Target, an RNA-binding protein (possibly a single domain of it): MNLTVRNIAESCSEQEVREFLTRELGHYAKNVEVVDAGTPGAYATVELDADVPYVGDVIARQIQGKQLGGQPLEASADLFTDEPPPDAS

Starting binder, a 122-residue nanobody: QVQLQESGGGSVQAGGSLTLSCAASGYTISDYDMGWFRQAPGKENEGVAAIYSPSNFPTYADSVKGRFTISRDNAKDTVYLRMNSLKPEDTAIYYCASRRYIDGLGTYKFYWGQGTQVTVSS

Structure prediction before any mutation:
Amino acid sequence: MNLTVRNIAESCSEQEVREFLTRELGHYAKNVEVVDAGTPGAYATVELDADVPYVGDVIARQIQGKQLGGQPLEASADLFTDEPPPDAS
Amino acid sequence: QVQLQESGGGSVQAGGSLTLSCAASGYTISDYDMGWFRQAPGKENEGVAAIYSPSNFPTYADSVKGRFTISRDNAKDTVYLRMNSLKPEDTAIYYCASRRYIDGLGTYKFYWGQGTQVTVSS
Repeated sequence: MNLTVRNIAESCSEQEVREFLTRELGHYAKNVEVVDAGTPGAYATVELDADVPYVGDVIARQIQGKQLGGQPLEASADLFTDEPPPDAS
Repeated sequence: QVQLQESGGGSVQAGGSLTLSCAASGYTISDYDMGWFRQAPGKENEGVAAIYSPSNFPTYADSVKGRFTISRDNAKDTVYLRMNSLKPEDTAIYYCASRRYIDGLGTYKFYWGQGTQVTVSS
């Protein structure tokens, strides 16, 4: 399952974001992918070492509101991968 | 009772545009993460776009980035997906989805609409 990390300051490089998330999440983070660093649309995806419902949002609270580059991060479980939609019936 | 109702689907030619709507009833969408998924016949579900609360941050699948725009109107409890430059590969049933957190521990309920068909012909 994945976390999405949002509201990343434009001043933050990909490496700064990766190092911060790796440090904060420790062994929970299997992989950190940073997208569009240095732009207003920058975000990161963190692959978690967990496959239990709801655990992603519990872990995301360790990031939610933390300051990086003078700006508070937002984090939650990735909507696309945390709870895939059921069949329509 | 929470309900999501998609509308705006239909048939268009490649290069055309459509705007999908998802009307919510039984709750206020401003506090929820909202998204669109799609499923083509014989394929797995694919996430298309999401809009995250509270900053309304949009995310997109790589296959639609630059062509699709997600937005929401909290006064109308409606989420939109504006689809431009449509391709035959975009043919699918499109589903609106909502994730509502019910406590401070990360427990949530997931709500899914009934789907609206989009068909793009070459």

The site spans the target's strand residues Thr4, Arg6, Tyr43 and Glu74 to Ala77, helix residues Asp57 and Arg61, and a loop running on from Asp78 through Phe80. The binder meets it with CDR2, CDR3 and a few framework residues. Numbering is sequential along each chain, not by an antibody scheme. All structures and binding effects here are computed, and none is measured. Each trial mutates the incumbent, the best design so far, and is compared with it.

Trial 1 makes Phe110→Ile in CDR3, where the ring rests against target Leu79 and Glu83. Introducing it leaves predicted affinity about unchanged, and the incumbent stays. Ile110 keeps only the Glu83 contact, and binder Arg99 loses its salt bridge to target Asp82. The ring seems to contribute little in this pose.

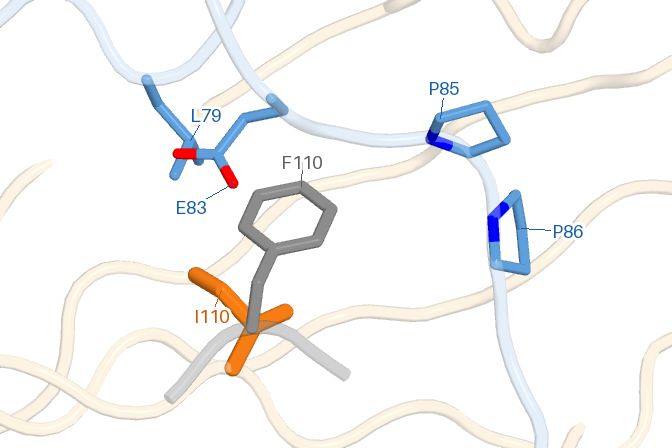
Phe110→Ile near target Leu79, Glu83, Pro85 and Pro86, with the old side chain gray, the new one orange and target residues blue. Here and below, any dashes link polar atoms that lie close in one sampled model; the text counts only contacts that most of the models share.

Trial 2 makes Tyr52→His in CDR2. The tyrosine lies against target Thr4, Arg6 and Leu79 and hydrogen bonds to Asp78 and the Leu79 backbone. Predicted binding is better than the incumbent's, so the mutation is carried forward. His52 touches target Arg6 and Asp78 and hydrogen bonds to Ser76 and the Asp78 backbone. The pose shifts, bringing binder Thr59 onto target Asp78 and binder Ala97 onto target Phe80. The smaller polar ring probably lets CDR2 settle differently against the strands.

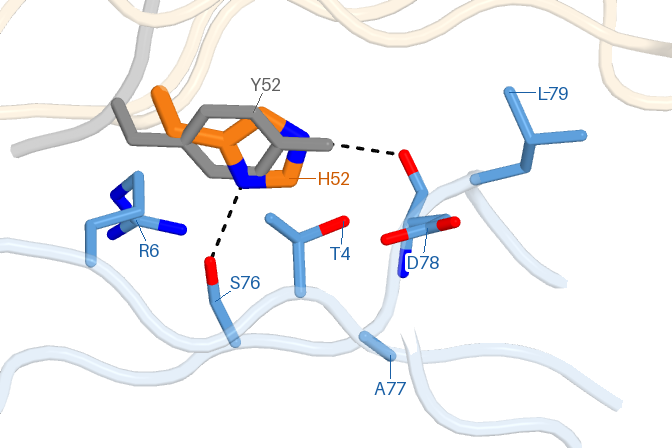
Tyr52→His among target Thr4, Arg6 and Ser76 to Leu79.

Trial 3 makes Gly106→Met in CDR3, at a residue that only grazes target Asp57, Val58 and Arg61. Think of it as a predicted downgrade to binding. Met106 finds no stable partner, and binder Tyr101 loses touch with target Asp57 and Ser76. The loop may need glycine's flexibility here.

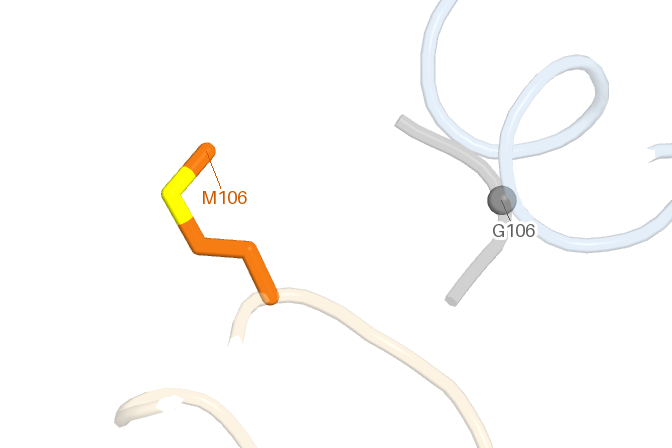
Gly106→Met, with the old binder overlaid on the new pose and no target residue near enough to draw.

Trial 4 makes Asp33→Leu in CDR1, where the aspartate sits against target Phe80. With this applied, binding is expected to drop sharply. The variant cannot be placed on the target with confidence. Leucine might seem a natural partner for a phenyl ring, but the aspartate's small size or its charge may matter more.

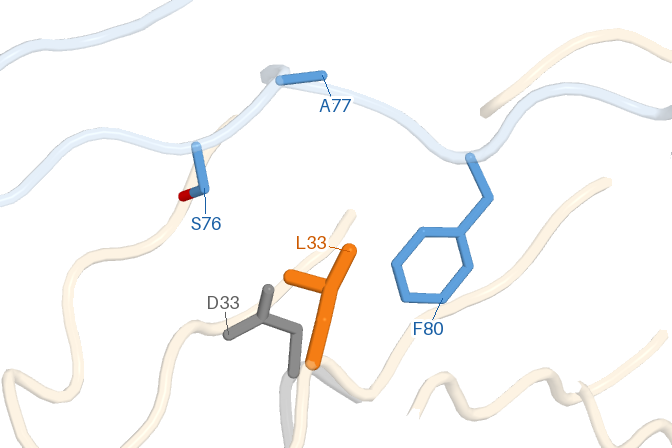
Asp33→Leu, overlaid on the earlier design's pose, near target Ser76, Ala77 and Phe80.

Trial 5 makes Asp103→Glu in CDR3, where the aspartate just brushes target Arg61. Introducing it leaves computed affinity much the same, and it is not kept. The longer side chain forms a salt bridge with Arg61, while binder Tyr101 loses its contacts with target Asp57 and Ser76. Gain and loss may cancel, or an exposed salt bridge may simply be worth little.

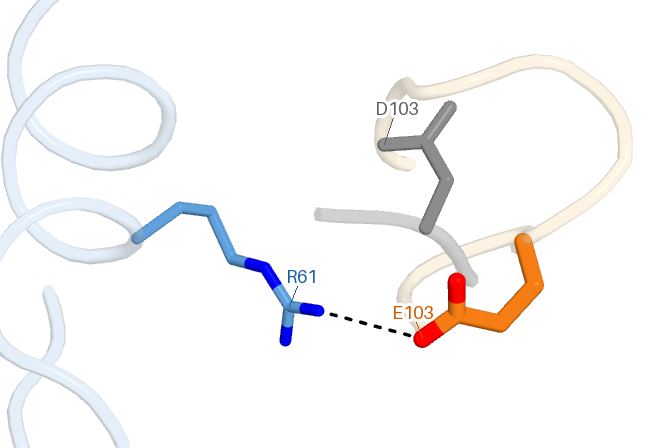
Asp103→Glu beside target Arg61.

Trial 6 makes Ser98→Thr in CDR3, at a residue in marginal contact with target Phe80. Modelled binding is far worse than the incumbent's, and no reliable pose emerges. So light a contact does not explain this, though a branched side chain could disturb the base of the loop.

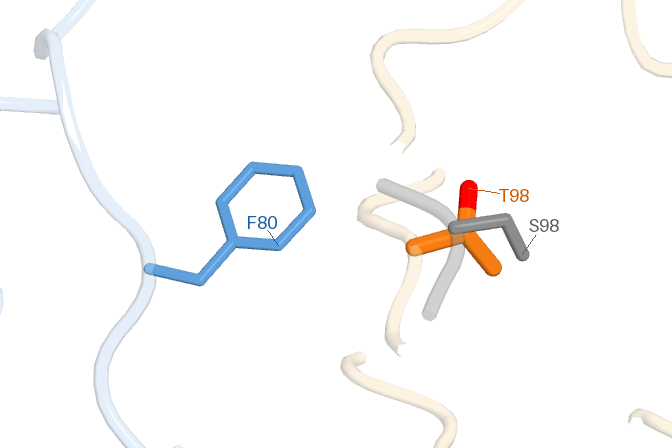
Ser98→Thr beside target Phe80.

Trial 7 makes Tyr101→Leu in CDR3. The tyrosine lies against target Asp57, Arg61 and Ser76 and hydrogen bonds to Asp57 and the Ala77 backbone. This counts as a predicted downgrade. Leu101 retains only the Arg61 contact, presumably because it lacks the reach and the hydroxyl needed to span helix and strand.

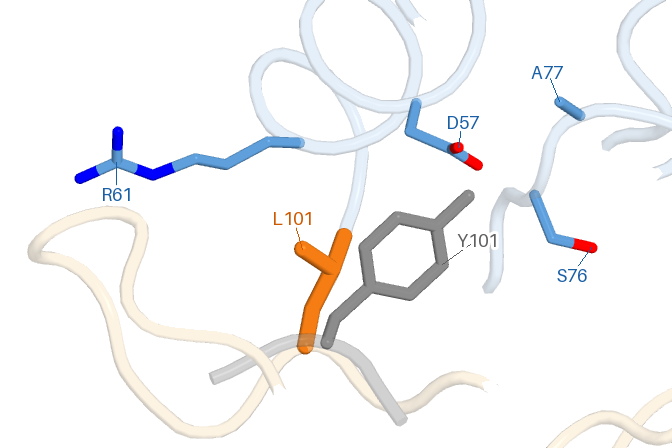
Tyr101→Leu among target Asp57, Arg61, Ser76 and Ala77.

Trial 8 makes Ser55→Asn in CDR2, where the serine hydrogen bonds to target Glu74. If it is applied, predicted binding goes down. Asn55 loses that bond and merely skims target Arg6. Leaving the glutamate without this partner is the likely cost.

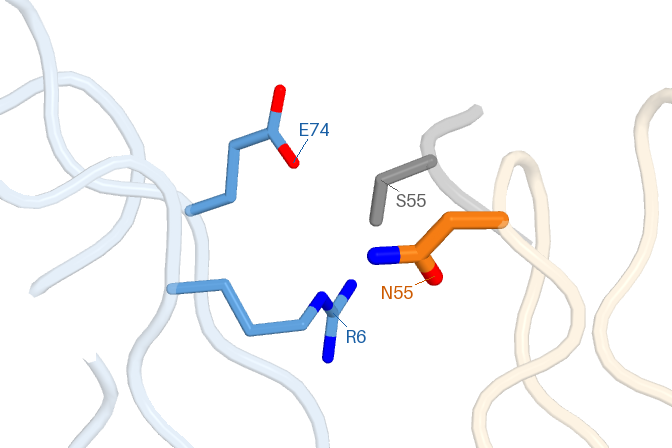
Ser55→Asn near target Arg6 and Glu74.

Trial 9 makes Phe110→Leu, at a ring that has rested on target Phe80 since the pose shifted. Introducing it greatly decreases predicted affinity and leaves the binding mode uncertain. Contact between the two aromatic rings may now be important. Isoleucine was tolerated here, but in the earlier pose, when this position had other neighbours.

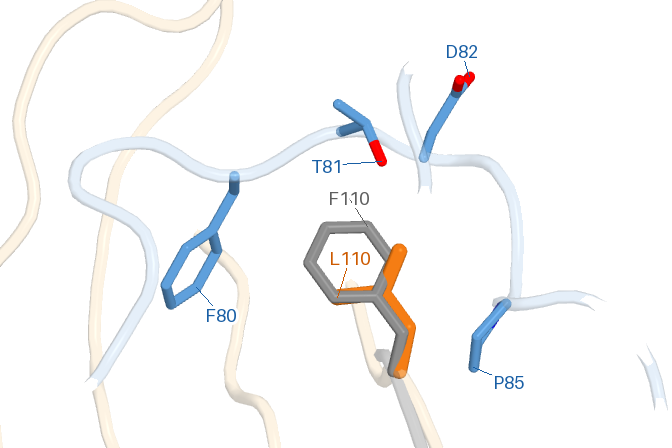
Phe110→Leu near target Phe80, Thr81, Asp82 and Pro85.

Trial 10 makes Thr107→Arg and Phe110→Tyr together in CDR3. The threonine has no lasting target contact, and the phenylalanine sits on target Phe80. Computed binding is better than the incumbent's, and both mutations are carried forward. Tyr110 stays on Phe80 and adds a hydrogen bond to target Asp57, which loses its contacts with binder Tyr101 and its salt bridge with binder Arg99. Arg107 has no stable partner either. The hydroxyl is a plausible source of the gain, but arginine's charge could also suit this acidic target, and neither mutation is tested alone.

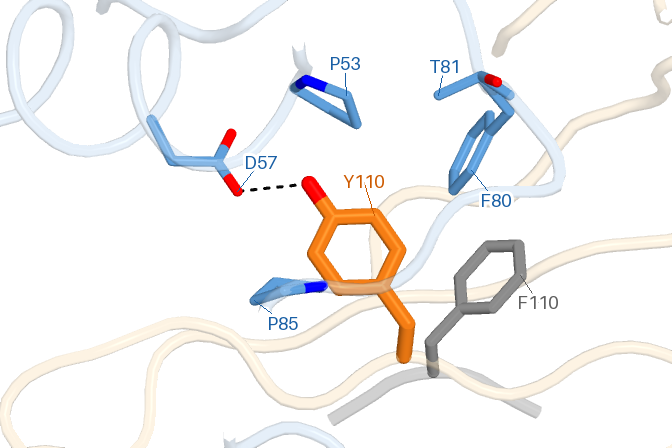
Phe110→Tyr near target Pro53, Asp57, Phe80, Thr81 and Pro85.

Trial 11 makes Ser53→Arg in CDR2, where the serine lightly touches target Arg6 and Glu74. Think of it as a large predicted downgrade. Arg53 makes only a backbone hydrogen bond to Arg6, while binder Thr59 loses target Thr4 and binder Tyr108 loses target Arg61. These changes hardly account for the size of the drop, though bulk and positive charge near Arg6 may contribute.

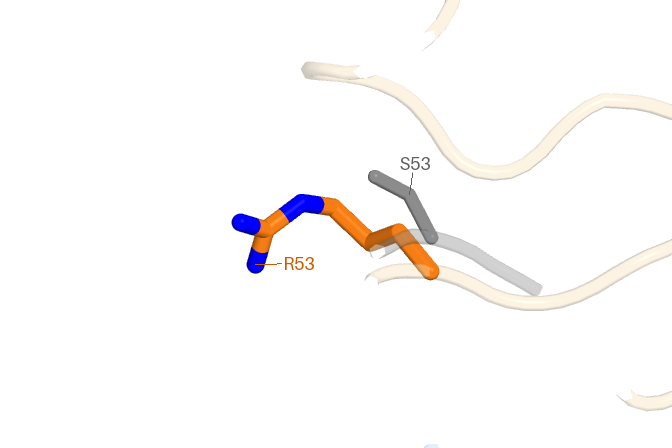
Ser53→Arg, with no target residue near enough to draw.

Trial 12 makes Arg99→Asn in CDR3. The arginine hydrogen bonds to the backbone of target Ala77 and lies against Ala77 and Phe80. With this applied, binding is expected to fall steeply, and no pose is trustworthy. Asparagine is probably too short to reach that backbone while also covering the ring.

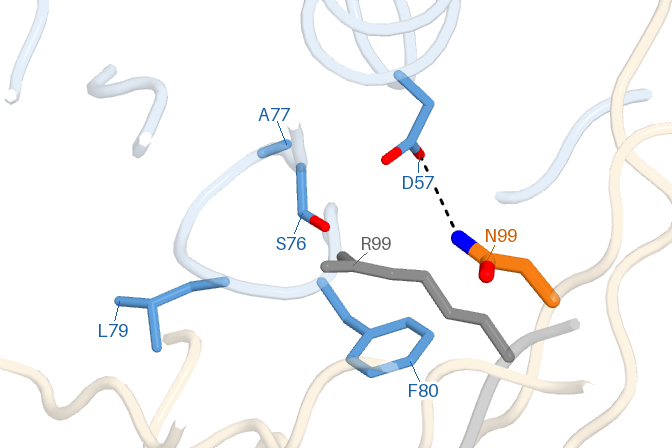
Arg99→Asn near target Asp57, Ser76, Ala77, Leu79 and Phe80.

Trial 13 makes Phe57→Tyr in CDR2, where the ring leans on target Arg6 and Tyr43. Introducing it sharply decreases predicted affinity, and the complex is no longer modelled with confidence. The spot may have no room, or no partner, for an added hydroxyl.

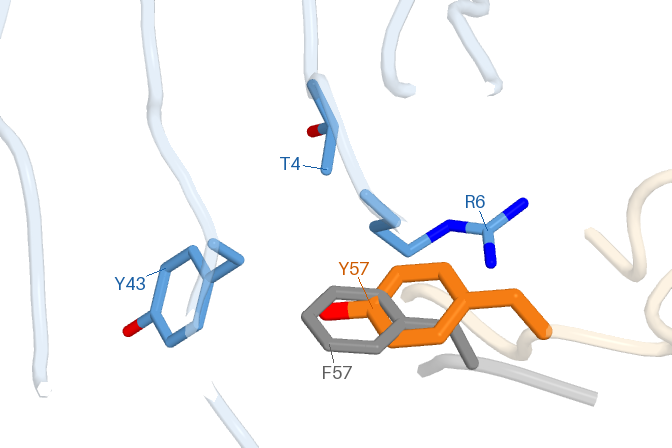
Phe57→Tyr near target Thr4, Arg6 and Tyr43.

Trial 14 makes Phe57→Met, replacing the same ring against target Arg6 and Tyr43. Predicted binding is far worse than the incumbent's, again without a dependable pose. Together with the tyrosine result, this suggests that the patch needs a flat, unsubstituted ring and that hydrophobicity alone is not enough.

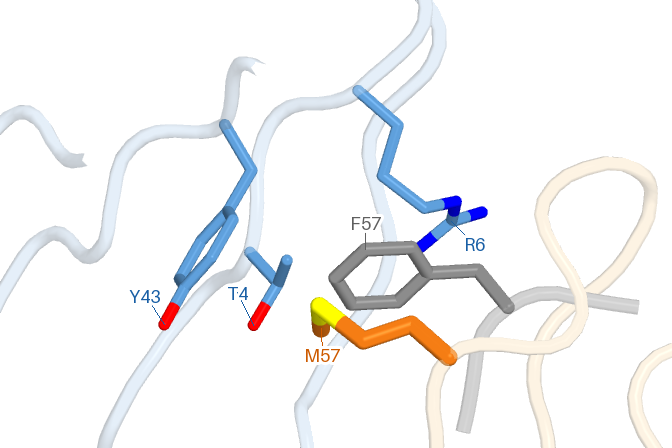
Phe57→Met near target Thr4, Arg6 and Tyr43.

Trial 15 makes Tyr101→Trp and Tyr108→Leu together in CDR3. Both tyrosines touch target Arg61, and Tyr108 also touches target Asp57. The pair amounts to a predicted downgrade. Trp101 contacts both of those residues and Leu108 only Asp57. Binder Arg99 regains its salt bridge to Asp57, but binder Tyr110 no longer packs against Asp57 or target Phe80. That loosening may be the cost, and it cannot be assigned to either mutation.

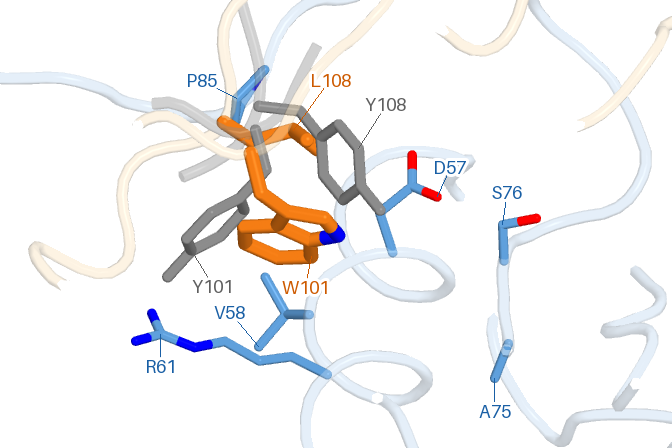
Tyr101→Trp and Tyr108→Leu near target Asp57, Val58, Arg61, Ala75, Ser76 and Pro85.

Trial 16 makes Asp33→Phe in CDR1, where the aspartate now only grazes target Ser76 and Phe80. If it is applied, computed binding goes far down, with no convincing pose. Like leucine, phenylalanine adds bulk and removes a charge, so Asp33 may be supporting the binder's loops in a way its few target contacts do not reveal.

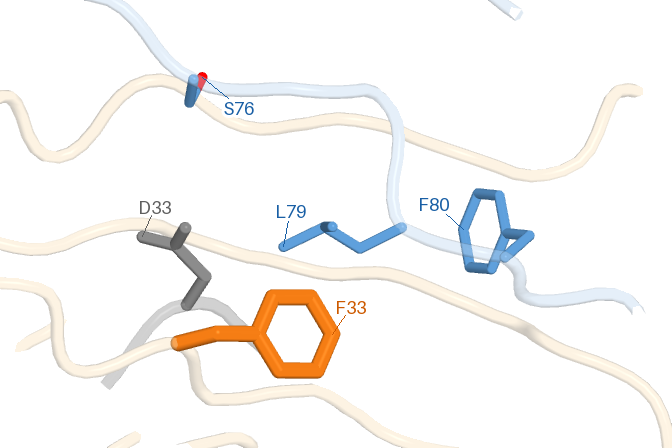
Asp33→Phe near target Ser76, Leu79 and Phe80.

Trial 17 makes Ser55→Arg in CDR2, replacing the serine that hydrogen bonds to target Glu74. Introducing it increases predicted affinity, and the variant becomes the incumbent. Arg55 forms a salt bridge with Glu74, hydrogen bonds to target Asn7 and lies against both. Where asparagine lost the link to the glutamate, arginine appears to strengthen it through length and opposite charge.

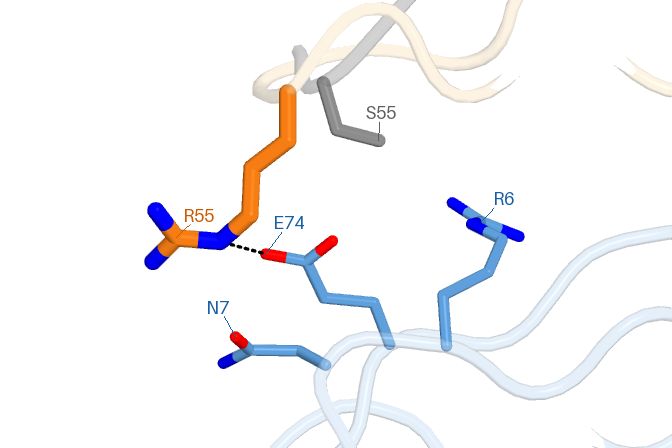
Ser55→Arg near target Arg6, Asn7 and Glu74.

The best design carries Tyr52→His, Ser55→Arg, Thr107→Arg and Phe110→Tyr. Its predicted binding is far better than the starting nanobody's, although the modelled interface is only moderately confident.

Final binder: QVQLQESGGGSVQAGGSLTLSCAASGYTISDYDMGWFRQAPGKENEGVAAIHSPRNFPTYADSVKGRFTISRDNAKDTVYLRMNSLKPEDTAIYYCASRRYIDGLGRYKYYWGQGTQVTVSS

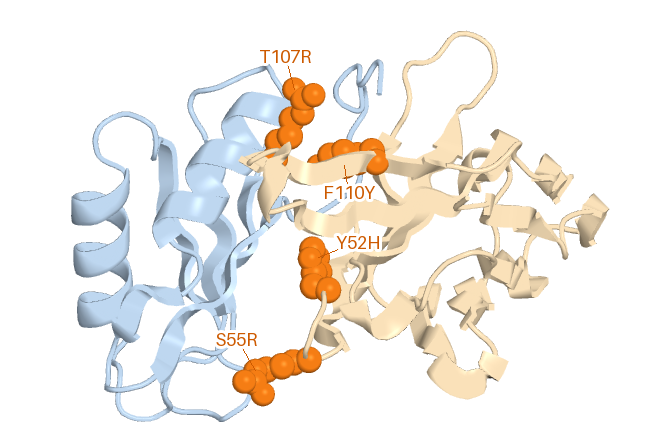
The whole final complex, with the target pale blue, the binder pale orange and the side chains that differ from the start as orange spheres.

Against the target's strands, the predictions favor a compact hydrogen-bonding ring at binder position 52 for target Ser76 and Asp78, a long positive side chain at 55 for target Glu74 and Asn7, and phenylalanine at 57 for target Arg6 and Tyr43. Around target Phe80, they favor arginine at binder position 99, which also reaches the target's Ala77 backbone, and an aromatic ring at 110. Tyrosine there also reaches target Asp57, though its benefit is seen only alongside binder Arg107. Binder Tyr101 and Tyr108 are best kept against the helix at target Arg61, where an extra salt bridge from binder position 103 brings no predicted gain.

The predictions argue against bulky hydrophobic residues in place of binder Asp33, and against enlarging binder Ser53, Ser98 or Gly106, however little these touch the target. They also disfavor asparagine at binder position 55 or 99, tyrosine or methionine at 57, and leucine at 101 or 110.